Researcher: The binder covers an acidic surface on a DUF2513 domain-containing protein from Lactiplantibacillus plantarum, made of a leucine-bearing loop, a bit of helix and neighbouring strands.

The target sequence is MELNHELIRSLLLFVESNDSLLGVSDDQLRDFVKKQNVSYEQLTYVIRRLEEKDLINAYIQTGSNIVVDMSINSLTFDGHAYLDNIRDPEVWKKTKSVTSKLASVSMDIAVKVASNVVIKMLGLD

The starting design, an 82-residue minibinder, is GKEEEQARLEAEMIRIIAQMATLYPIIQALRQRSRQVKVELAADPGSEAPQDEIAALKARLNVLETEFDQLWEELKANIAAQ

Predicted structure:
């Protein structure tokens, strides 16, 4: 499954907007996927990739080889840092332009590209 | 006076935190039970008992989570007033 970076950005913004100490519940995530017009399985893939890169603190419950419940407690420090870089529409547009030229983009590469775009926009290179 | 108002705000803060501390473990226990029942349903998708329990847990969680979030809003307002 190809990594959907637009879904990632939307999810991180959604998690940030949730001001609950209880985090984002499975029901809220199921509503989110309906609003984004994506499958629950596409969201599961994204959540696993974000957790692997330590961008979110999440819980994934499986049963009988399927994911039956997910929740997101919070963005991590690195998750906030990544979101801060890509929040700006111009940074995001340029980040997408660079990453779209690649057949597949890992979260490692996406994070580095976003950081380099911000550095160039600020004139720090 | 200012001393009485500050004491009132601190007493209210303590009350709100105590109510949140009571609700939190109940909510977490119900969430854990809900996940457990969803695992059972995945193993036997036609079973009616797990489906009924998930619906009941969801309804109860909605009430308690809403109450917890309302207390959180009250706590933030109390802190801002201090």
């Amino acid at each position: 499954m190809e990594l959907n970076h637009e879904l990632i950005r939307s999810l991180l913004l959604f998690v940030e907007s949730n001001d609950s100490l209880l985090g984002v519940s499975d029901d809220q995530l199921r509503d989110f996927v309906k609003k984004q017009n994506v499958s629950y399985e596409q969201l599961t893939y994204v959540i696993r990739r974000l957790e692997e890169k330590d961008l979110i603190n999440a819980y994934i419950q499986t049963g009988s080889n399927i994911v039956v419940d997910m929740s997101i407690n919070s963005l991590t420090f690195d998750g906030h840092a990544y979101l801060d870089n890509i929040r700006d529409p111009e940074v995001w547009k340029k980040t997408k332009s660079v990453t779209s030229k690649l057949a597949s983009v890992s979260m490692d590469i996406a994070v580095k590209v976003a950081s380099n775009v911000v550095i160039k926009m600020l004139g720090l290179d | 006076g200012k001393e009485e108002e500050q004491a009132r705000l601190e007493a209210e803060m303590i009350r709100i935190i105590a109510q949140m501390a009571t609700l939190y473990p109940i909510i977490q226990a119900l969430r854990q039970r809900s996940r457990q029942v969803k695992v059972e349903l995945a193993a036997d998708p036609g079973s009616e008992a797990p489906q009924d329990e998930i619906a009941a847990l969801k309804a109860r969680l909605n009430v308690l989570e809403t109450e917890f979030d309302q207390l959180w809003e009250e706590l933030k307002a109390n802190i801002a007033a201090q």

How do they fit together?

Modeller: The structures and binding effects here are all inferred by computation, and none is measured. The binder's first helix runs from target Leu22 across the strands to Ile66. Its second helix lies along the loop from target Asp19 to Leu22 and also reaches Asp27. Each step makes replacements in the binder and is compared with the baseline, the best design so far.

Researcher: I need a binder at least as good as the baseline. Does Gln19Arg clear that bar?

Modeller: Yes, it is predicted to match it, and the baseline stays. Neither glutamine nor arginine at this first-helix position keeps in contact with the target, so the added positive charge has no evident partner.

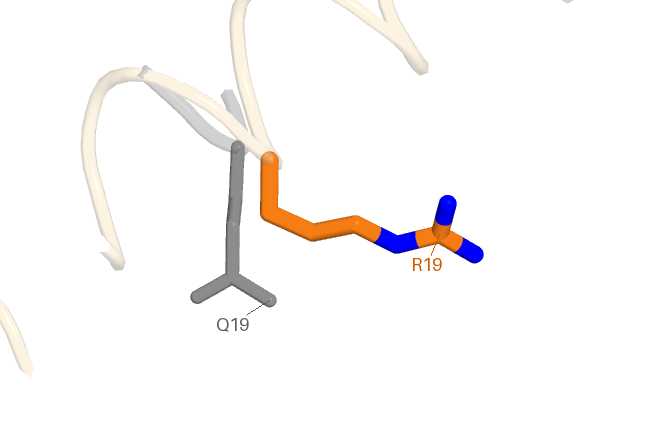
Gln19Arg, with the old side chain gray and the new one orange; target residues, blue in the close-ups, are too distant to appear here. The close-ups each come from a single predicted structure, whose polar contacts are dashed; a bond that most other predictions lack is treated as absent in the text.

Researcher: After Glu3Ala, Glu65Lys and Glu73Gln together, does the binder bind more or less avidly?

Modeller: More avidly, the prediction suggests, and this becomes the baseline. Binder Glu73 sits near the like charge of target Asp19, whereas Gln73 hydrogen bonds to it. Lys65 rests against target Leu22 as the glutamate does, and position 3 stays out of contact.

Nearby, binder Arg35 gains a hydrogen bond to target Ser71 and leaves Gln61, binder Trp72 shifts its hydrogen bond off the backbone of Asp19 to its side chain, and binder Lys58 loses its salt bridge to Asp27. Shedding three acids plausibly suits an acidic surface, but no single replacement can take the credit.

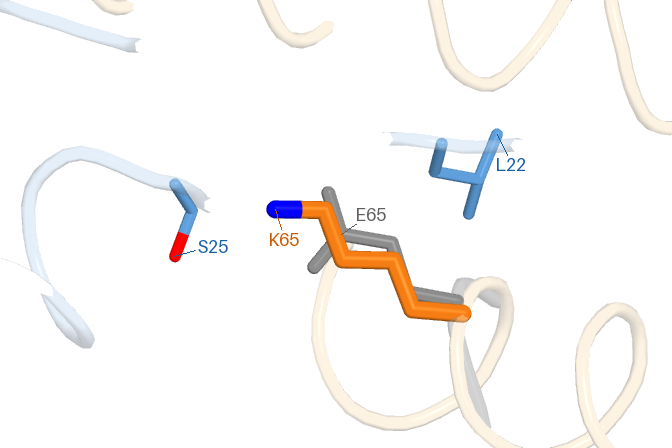
Glu65Lys beside target Leu22 and Ser25.

Researcher: Is Leu41His a favourable change for binding?

Modeller: No, it is predicted to be strongly unfavourable, with no reliable placement of the binder. Leu41, in the first helix, has no lasting target contact, so the contacts don't explain this. A polar ring might disturb the binder's own packing.

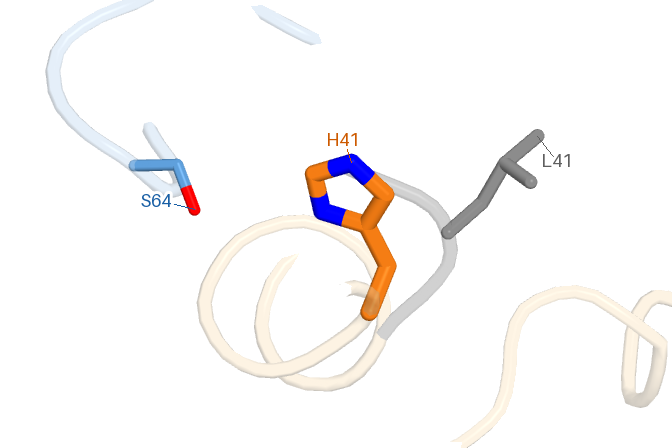
Leu41His near target Ser64.

Researcher: Could Glu10Gln give the binder a tighter hold?

Modeller: Yes, a tighter hold is predicted, and Gln10 joins the baseline. Both residues lie away from the target, early in the first helix. Lower negative charge may help, but no contact accounts for the gain.

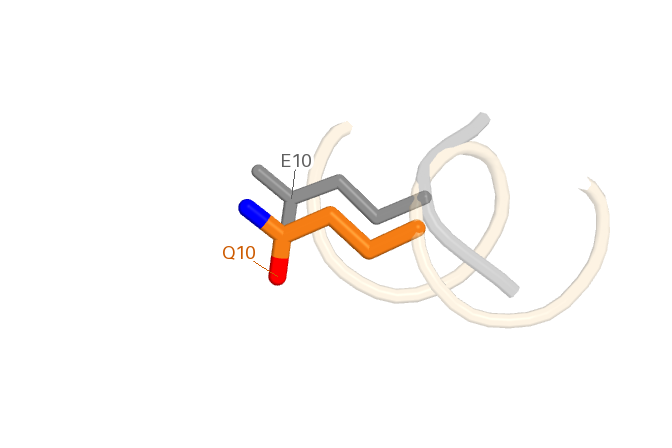
Glu10Gln, with no target residue close enough to draw.

Researcher: Suppose Lys38Glu, Lys58Phe and Trp72Gln are introduced. What happens to binding?

Modeller: It is expected to weaken sharply, and the complex can no longer be modelled with confidence. In the baseline, binder Lys38 forms salt bridges with target Asp26 and Asp69 and lies against Val68, so glutamate would put an acid between acids. The other replacements alter binder Lys58, beside target Asp27, and remove the Trp72 ring from target Leu21. Charge reversal is a likely culprit, though this step doesn't isolate it.

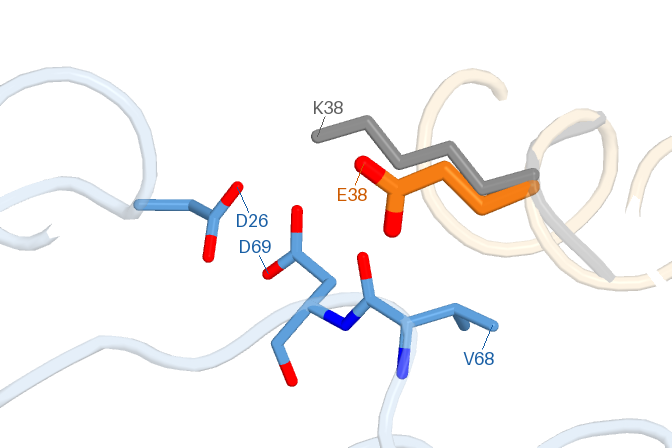
Lys38Glu with target Asp26, Val68 and Asp69.

Researcher: How do you rate Ala18Gly for binding?

Modeller: Neutral, by the prediction, so Ala18 stays. Neither residue engages the target. Glycine generally makes a helix less stable, but no cost is apparent at this spot in the first helix.

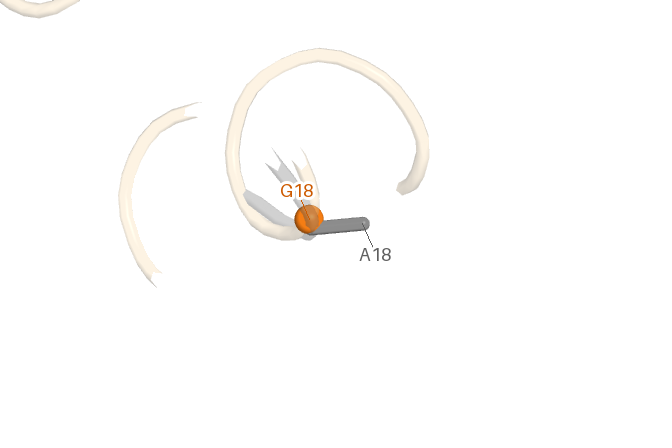
Ala18Gly, with no target residue within drawing range.

Researcher: Does a variant with Ala43Arg, Asp69Leu and Lys76Gln at least equal the baseline?

Modeller: No, its predicted binding falls short. The backbone of binder Ala43 hydrogen bonds to target Ser64, which Arg43 only grazes. Binder Asp69 hydrogen bonds to target Ser20, while leucine leans on Leu22 instead. Gln76 gives up the lysine's salt bridge to target Asp19, and binder Gln73 loses its bond there too.

Binder Trp72 now rests on Asp19 and bonds to its backbone, and binder Ala42 meets target Gly63. The new packing apparently fails to repay the lost polar contacts.

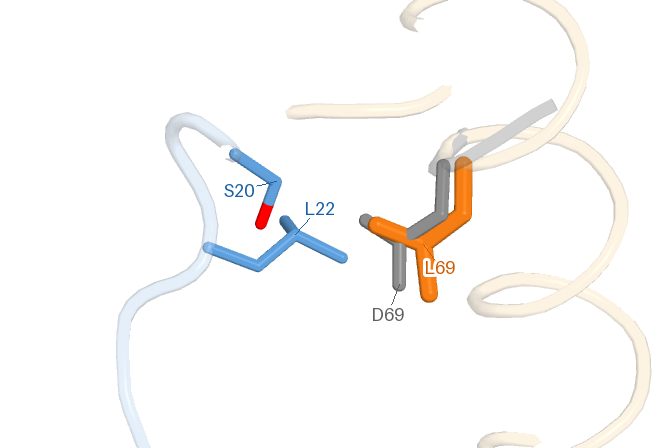
Asp69Leu in the binder, beside target Ser20 and Leu22.

Researcher: With Arg31Leu, Lys38Ala and Lys65Leu, is binding more or less avid?

Modeller: Far less avid, according to the model, which finds no dependable arrangement. Binder Arg31 donates a hydrogen bond to the backbone of target Leu22, which a leucine side chain cannot do. Alanine cannot supply the salt bridges of binder Lys38, and binder Lys65 also borders Leu22. Three positive charges vanish opposite an acidic surface, and their shares of the loss can't be separated.

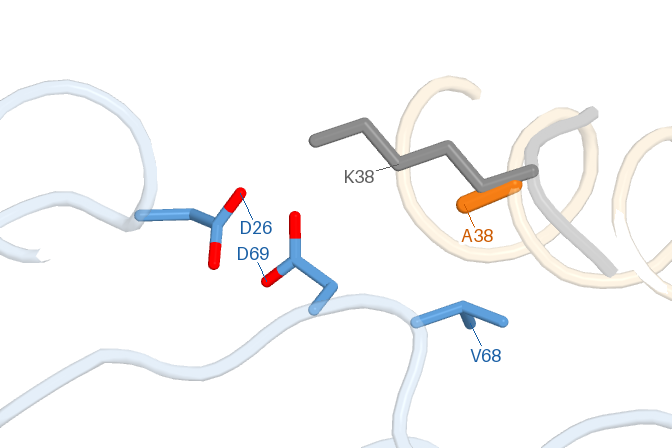
Lys38Ala opposite target Asp26, Val68 and Asp69.

Researcher: Are Arg35Val, Lys65Ile and Phe68Tyr favourable as a set?

Modeller: No, the computed effect is unfavourable. Binder Arg35 lies against target Tyr59, pairs with Asp69 and hydrogen bonds to Ser71. The short, uncharged valine merely touches Gln61 and Asp69. Ile65 keeps the contact with target Leu22, but Tyr68 meets only Leu22, where phenylalanine covers Leu21 too. Binder Val39 also leaves target Gly63. Both the lost polar bonds and the thinner packing could contribute.

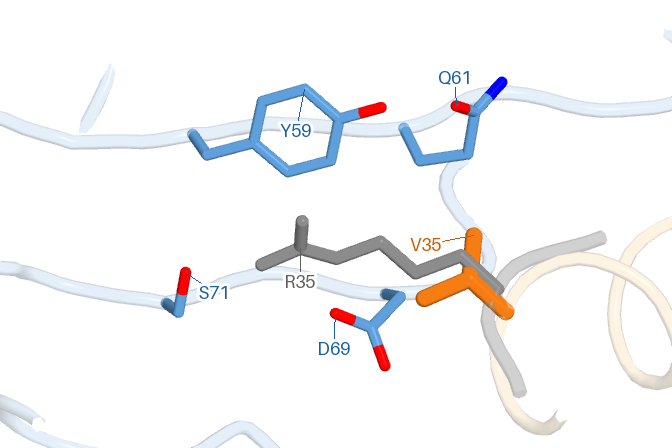
Arg35Val among target Tyr59, Gln61, Asp69 and Ser71.

Researcher: Could Ala43His tighten the hold?

Modeller: No, the modelled hold is much looser, and the binder's position becomes uncertain. Binder Ala43, at the end of the first helix, bonds to target Ser64 through its backbone. Histidine has the same backbone, so I infer that the ring crowds this close approach or changes the helix end.

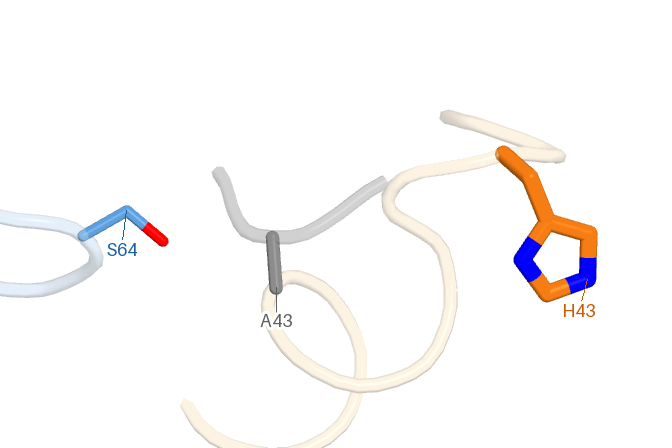
Ala43His next to target Ser64.

Researcher: Suppose Lys38Ile goes in alone. What happens?

Modeller: Predicted binding drops steeply, leaving no trustworthy complex. Isoleucine could in principle pack against target Val68, but it cannot pair with target Asp26 and Asp69. With this position isolated, the lysine's reach and positive charge look important, which fits the losses in the sets containing glutamate or alanine here.

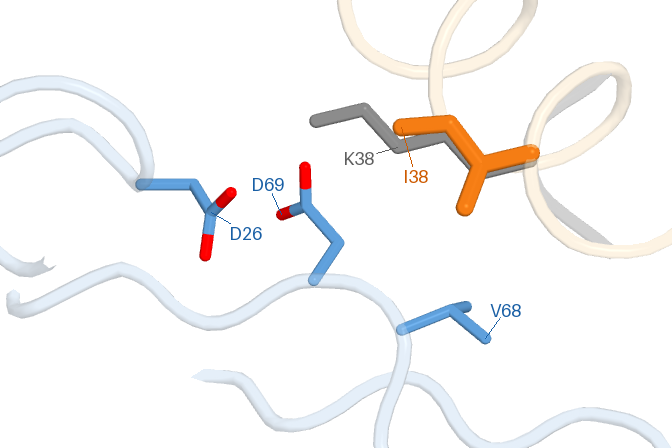
Lys38Ile facing target Asp26, Val68 and Asp69.

Researcher: What is your rating of Ala43Tyr?

Modeller: Very harmful, on the prediction, with no well-defined binding position. A large ring replaces the methyl group where the binder's backbone meets target Ser64. Together with histidine, and less cleanly arginine, this suggests that position 43 tolerates bulk poorly.

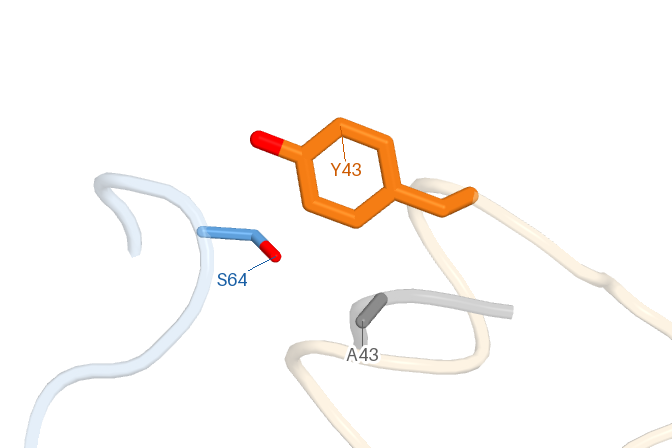
Ala43Tyr alongside target Ser64.

Researcher: Does Trp72Phe meet the standard of the baseline?

Modeller: Yes, the two are predicted to be about level, and tryptophan stays. In the second helix, Trp72 hydrogen bonds to target Asp19 and covers Leu21. Phenylalanine loses the bond but packs against both residues, so aromatic coverage of the loop seems to be enough.

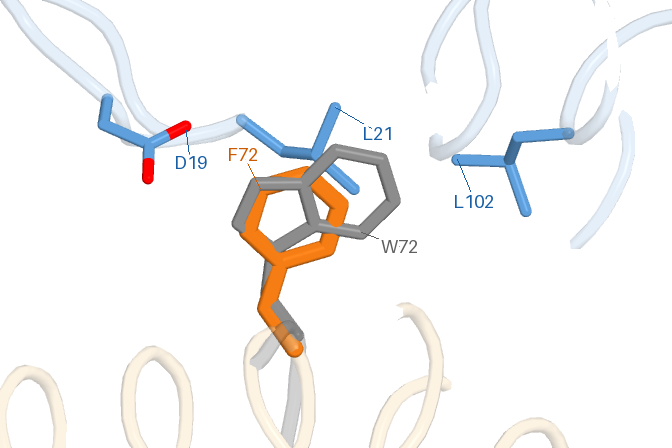
Trp72Phe with target Asp19, Leu21 and Leu102.

Researcher: After Phe68Gln, does the binder bind more or less avidly?

Modeller: Much less avidly, it seems from the model, which cannot settle on a bound position. Binder Phe68, in the second helix, spans target Leu21 and Leu22. Polar, flexible glutamine is a poor partner for two leucines, so the loss probably reflects a missing hydrophobic anchor.

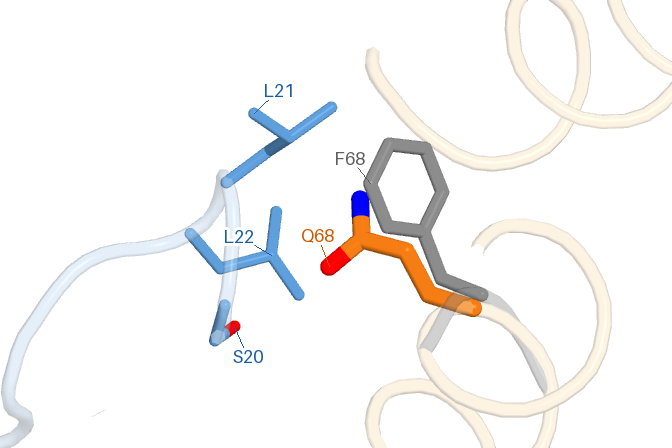
Phe68Gln by target Ser20, Leu21 and Leu22.

Researcher: Would you call Lys58Leu favourable?

Modeller: It is computed to be neutral, and the lysine is kept. Binder Lys58 lies against target Asp27, with a salt bridge that comes and goes between models. Leucine preserves the packing without the charge, so that bridge appears to add little.

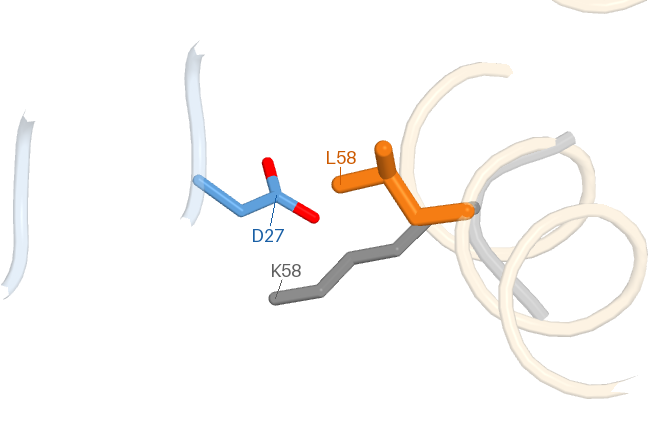
Lys58Leu against target Asp27.

Researcher: Could Arg35Met, Lys38Met and Val39Tyr together give a tighter hold?

Modeller: No, a far looser one is expected, and no convincing complex emerges. Methionines are long, but they cannot replace the salt bridges that binder Arg35 makes to target Asp69 and binder Lys38 makes to Asp26 and Asp69. Tyrosine also adds bulk where binder Val39 fits against target Gln61 and Gly63. Lost charge, crowding or both could be responsible.

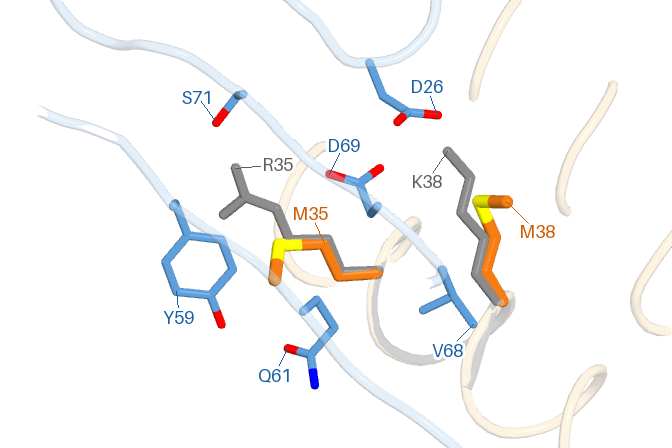
Arg35Met and Lys38Met with target Asp26, Tyr59, Gln61, Val68, Asp69 and Ser71.

Researcher: Suppose the binder takes Asp69Asn. What happens to binding?

Modeller: Little change is predicted, so the aspartate remains. Asparagine has nearly the same shape and keeps the hydrogen bond from the second helix to target Ser20. That contact apparently needs no charge.

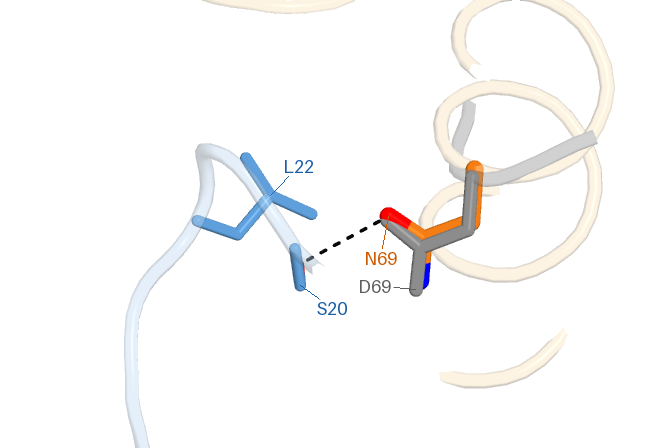
Asp69Asn in the binder, near target Ser20 and Leu22.

Researcher: How does Gln73Asp rate?

Modeller: Most likely neutral, going by the prediction, and Gln73 stays. The glutamine's hydrogen bond to target Asp19 gives way to two negative charges close together. The contacts don't explain why that is tolerated, and it cautions against crediting Glu73Gln alone for the earlier gain.

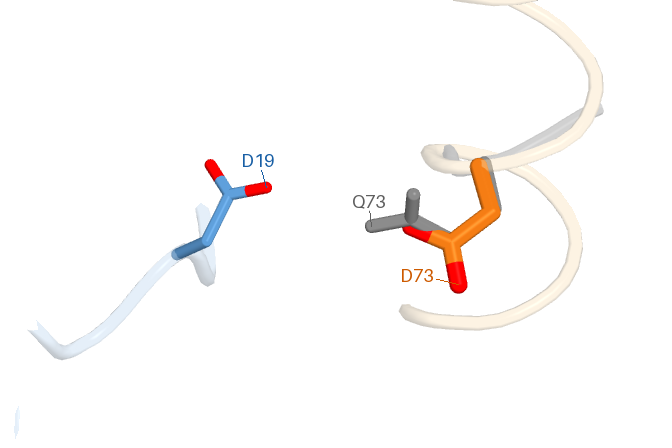
Gln73Asp near target Asp19.

Researcher: I still need at least the baseline's binding. Does Gln28Met clear the bar?

Modeller: Yes, it is predicted to surpass it, and it is carried forward. Gln28, in the first helix, has no persistent target contact, while methionine just brushes target Leu22. Binder Trp72 also gains packing against target Asp19. A nonpolar side chain may extend the cover around Leu22, though so light a contact is only a partial explanation.

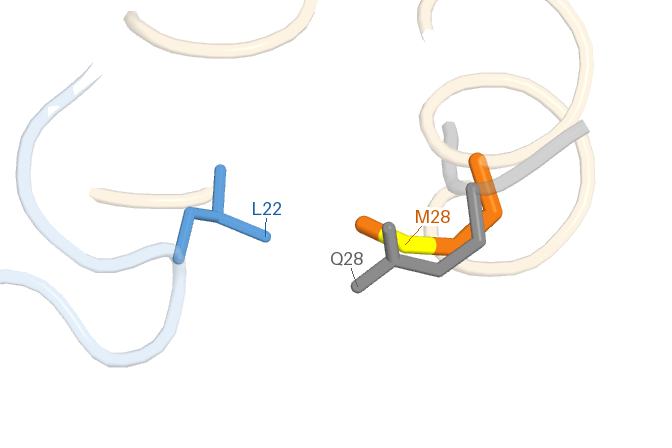
Gln28Met near target Leu22.

Researcher: Which design is best overall?

Modeller: This last one, carrying Glu3Ala, Glu10Gln, Gln28Met, Glu65Lys and Glu73Gln. Its predicted binding is far better than the starting design's, and its interface is modelled with confidence.

Its sequence is GKAEEQARLQAEMIRIIAQMATLYPIIMALRQRSRQVKVELAADPGSEAPQDEIAALKARLNVLKTEFDQLWQELKANIAAQ

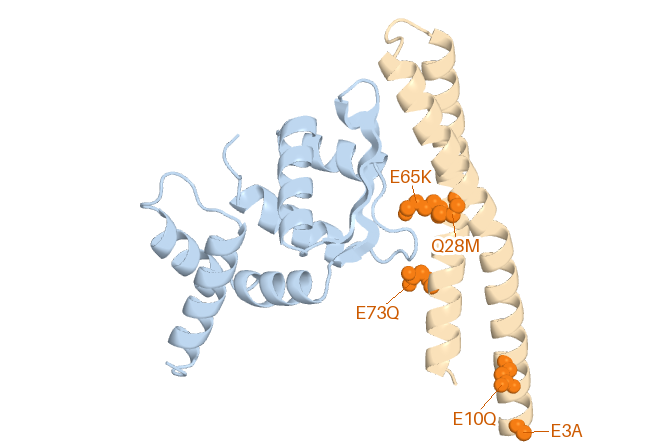
The whole final complex, with the target pale blue, the binder pale orange and side chains that differ from the start as orange spheres.

Researcher: What does this target want from a binder?

Modeller: The predictions favour hydrophobic cover on the loop and positive charge at the strands. Binder Phe68 spans target Leu21 and Leu22, supported by Tyr24, Ile27 and an aromatic ring at 72, either tryptophan or phenylalanine. Binder Lys38 bridges target Asp26 and Asp69. Beside it, Arg35 reaches target Asp69 and Ser71, although its importance is only tested alongside other replacements.

At the edges, the models accept aspartate or asparagine at binder 69, lysine or leucine at 58, and glutamine or aspartate at 73, and they prefer methionine to glutamine at 28. Binder Lys76 keeps its salt bridge to target Asp19. Fewer glutamates generally accompany better predicted binding, even away from the interface. The predictions argue against removing the lysine at 38, putting a polar residue like glutamine at 68, enlarging Ala43, or swapping Leu41 for histidine.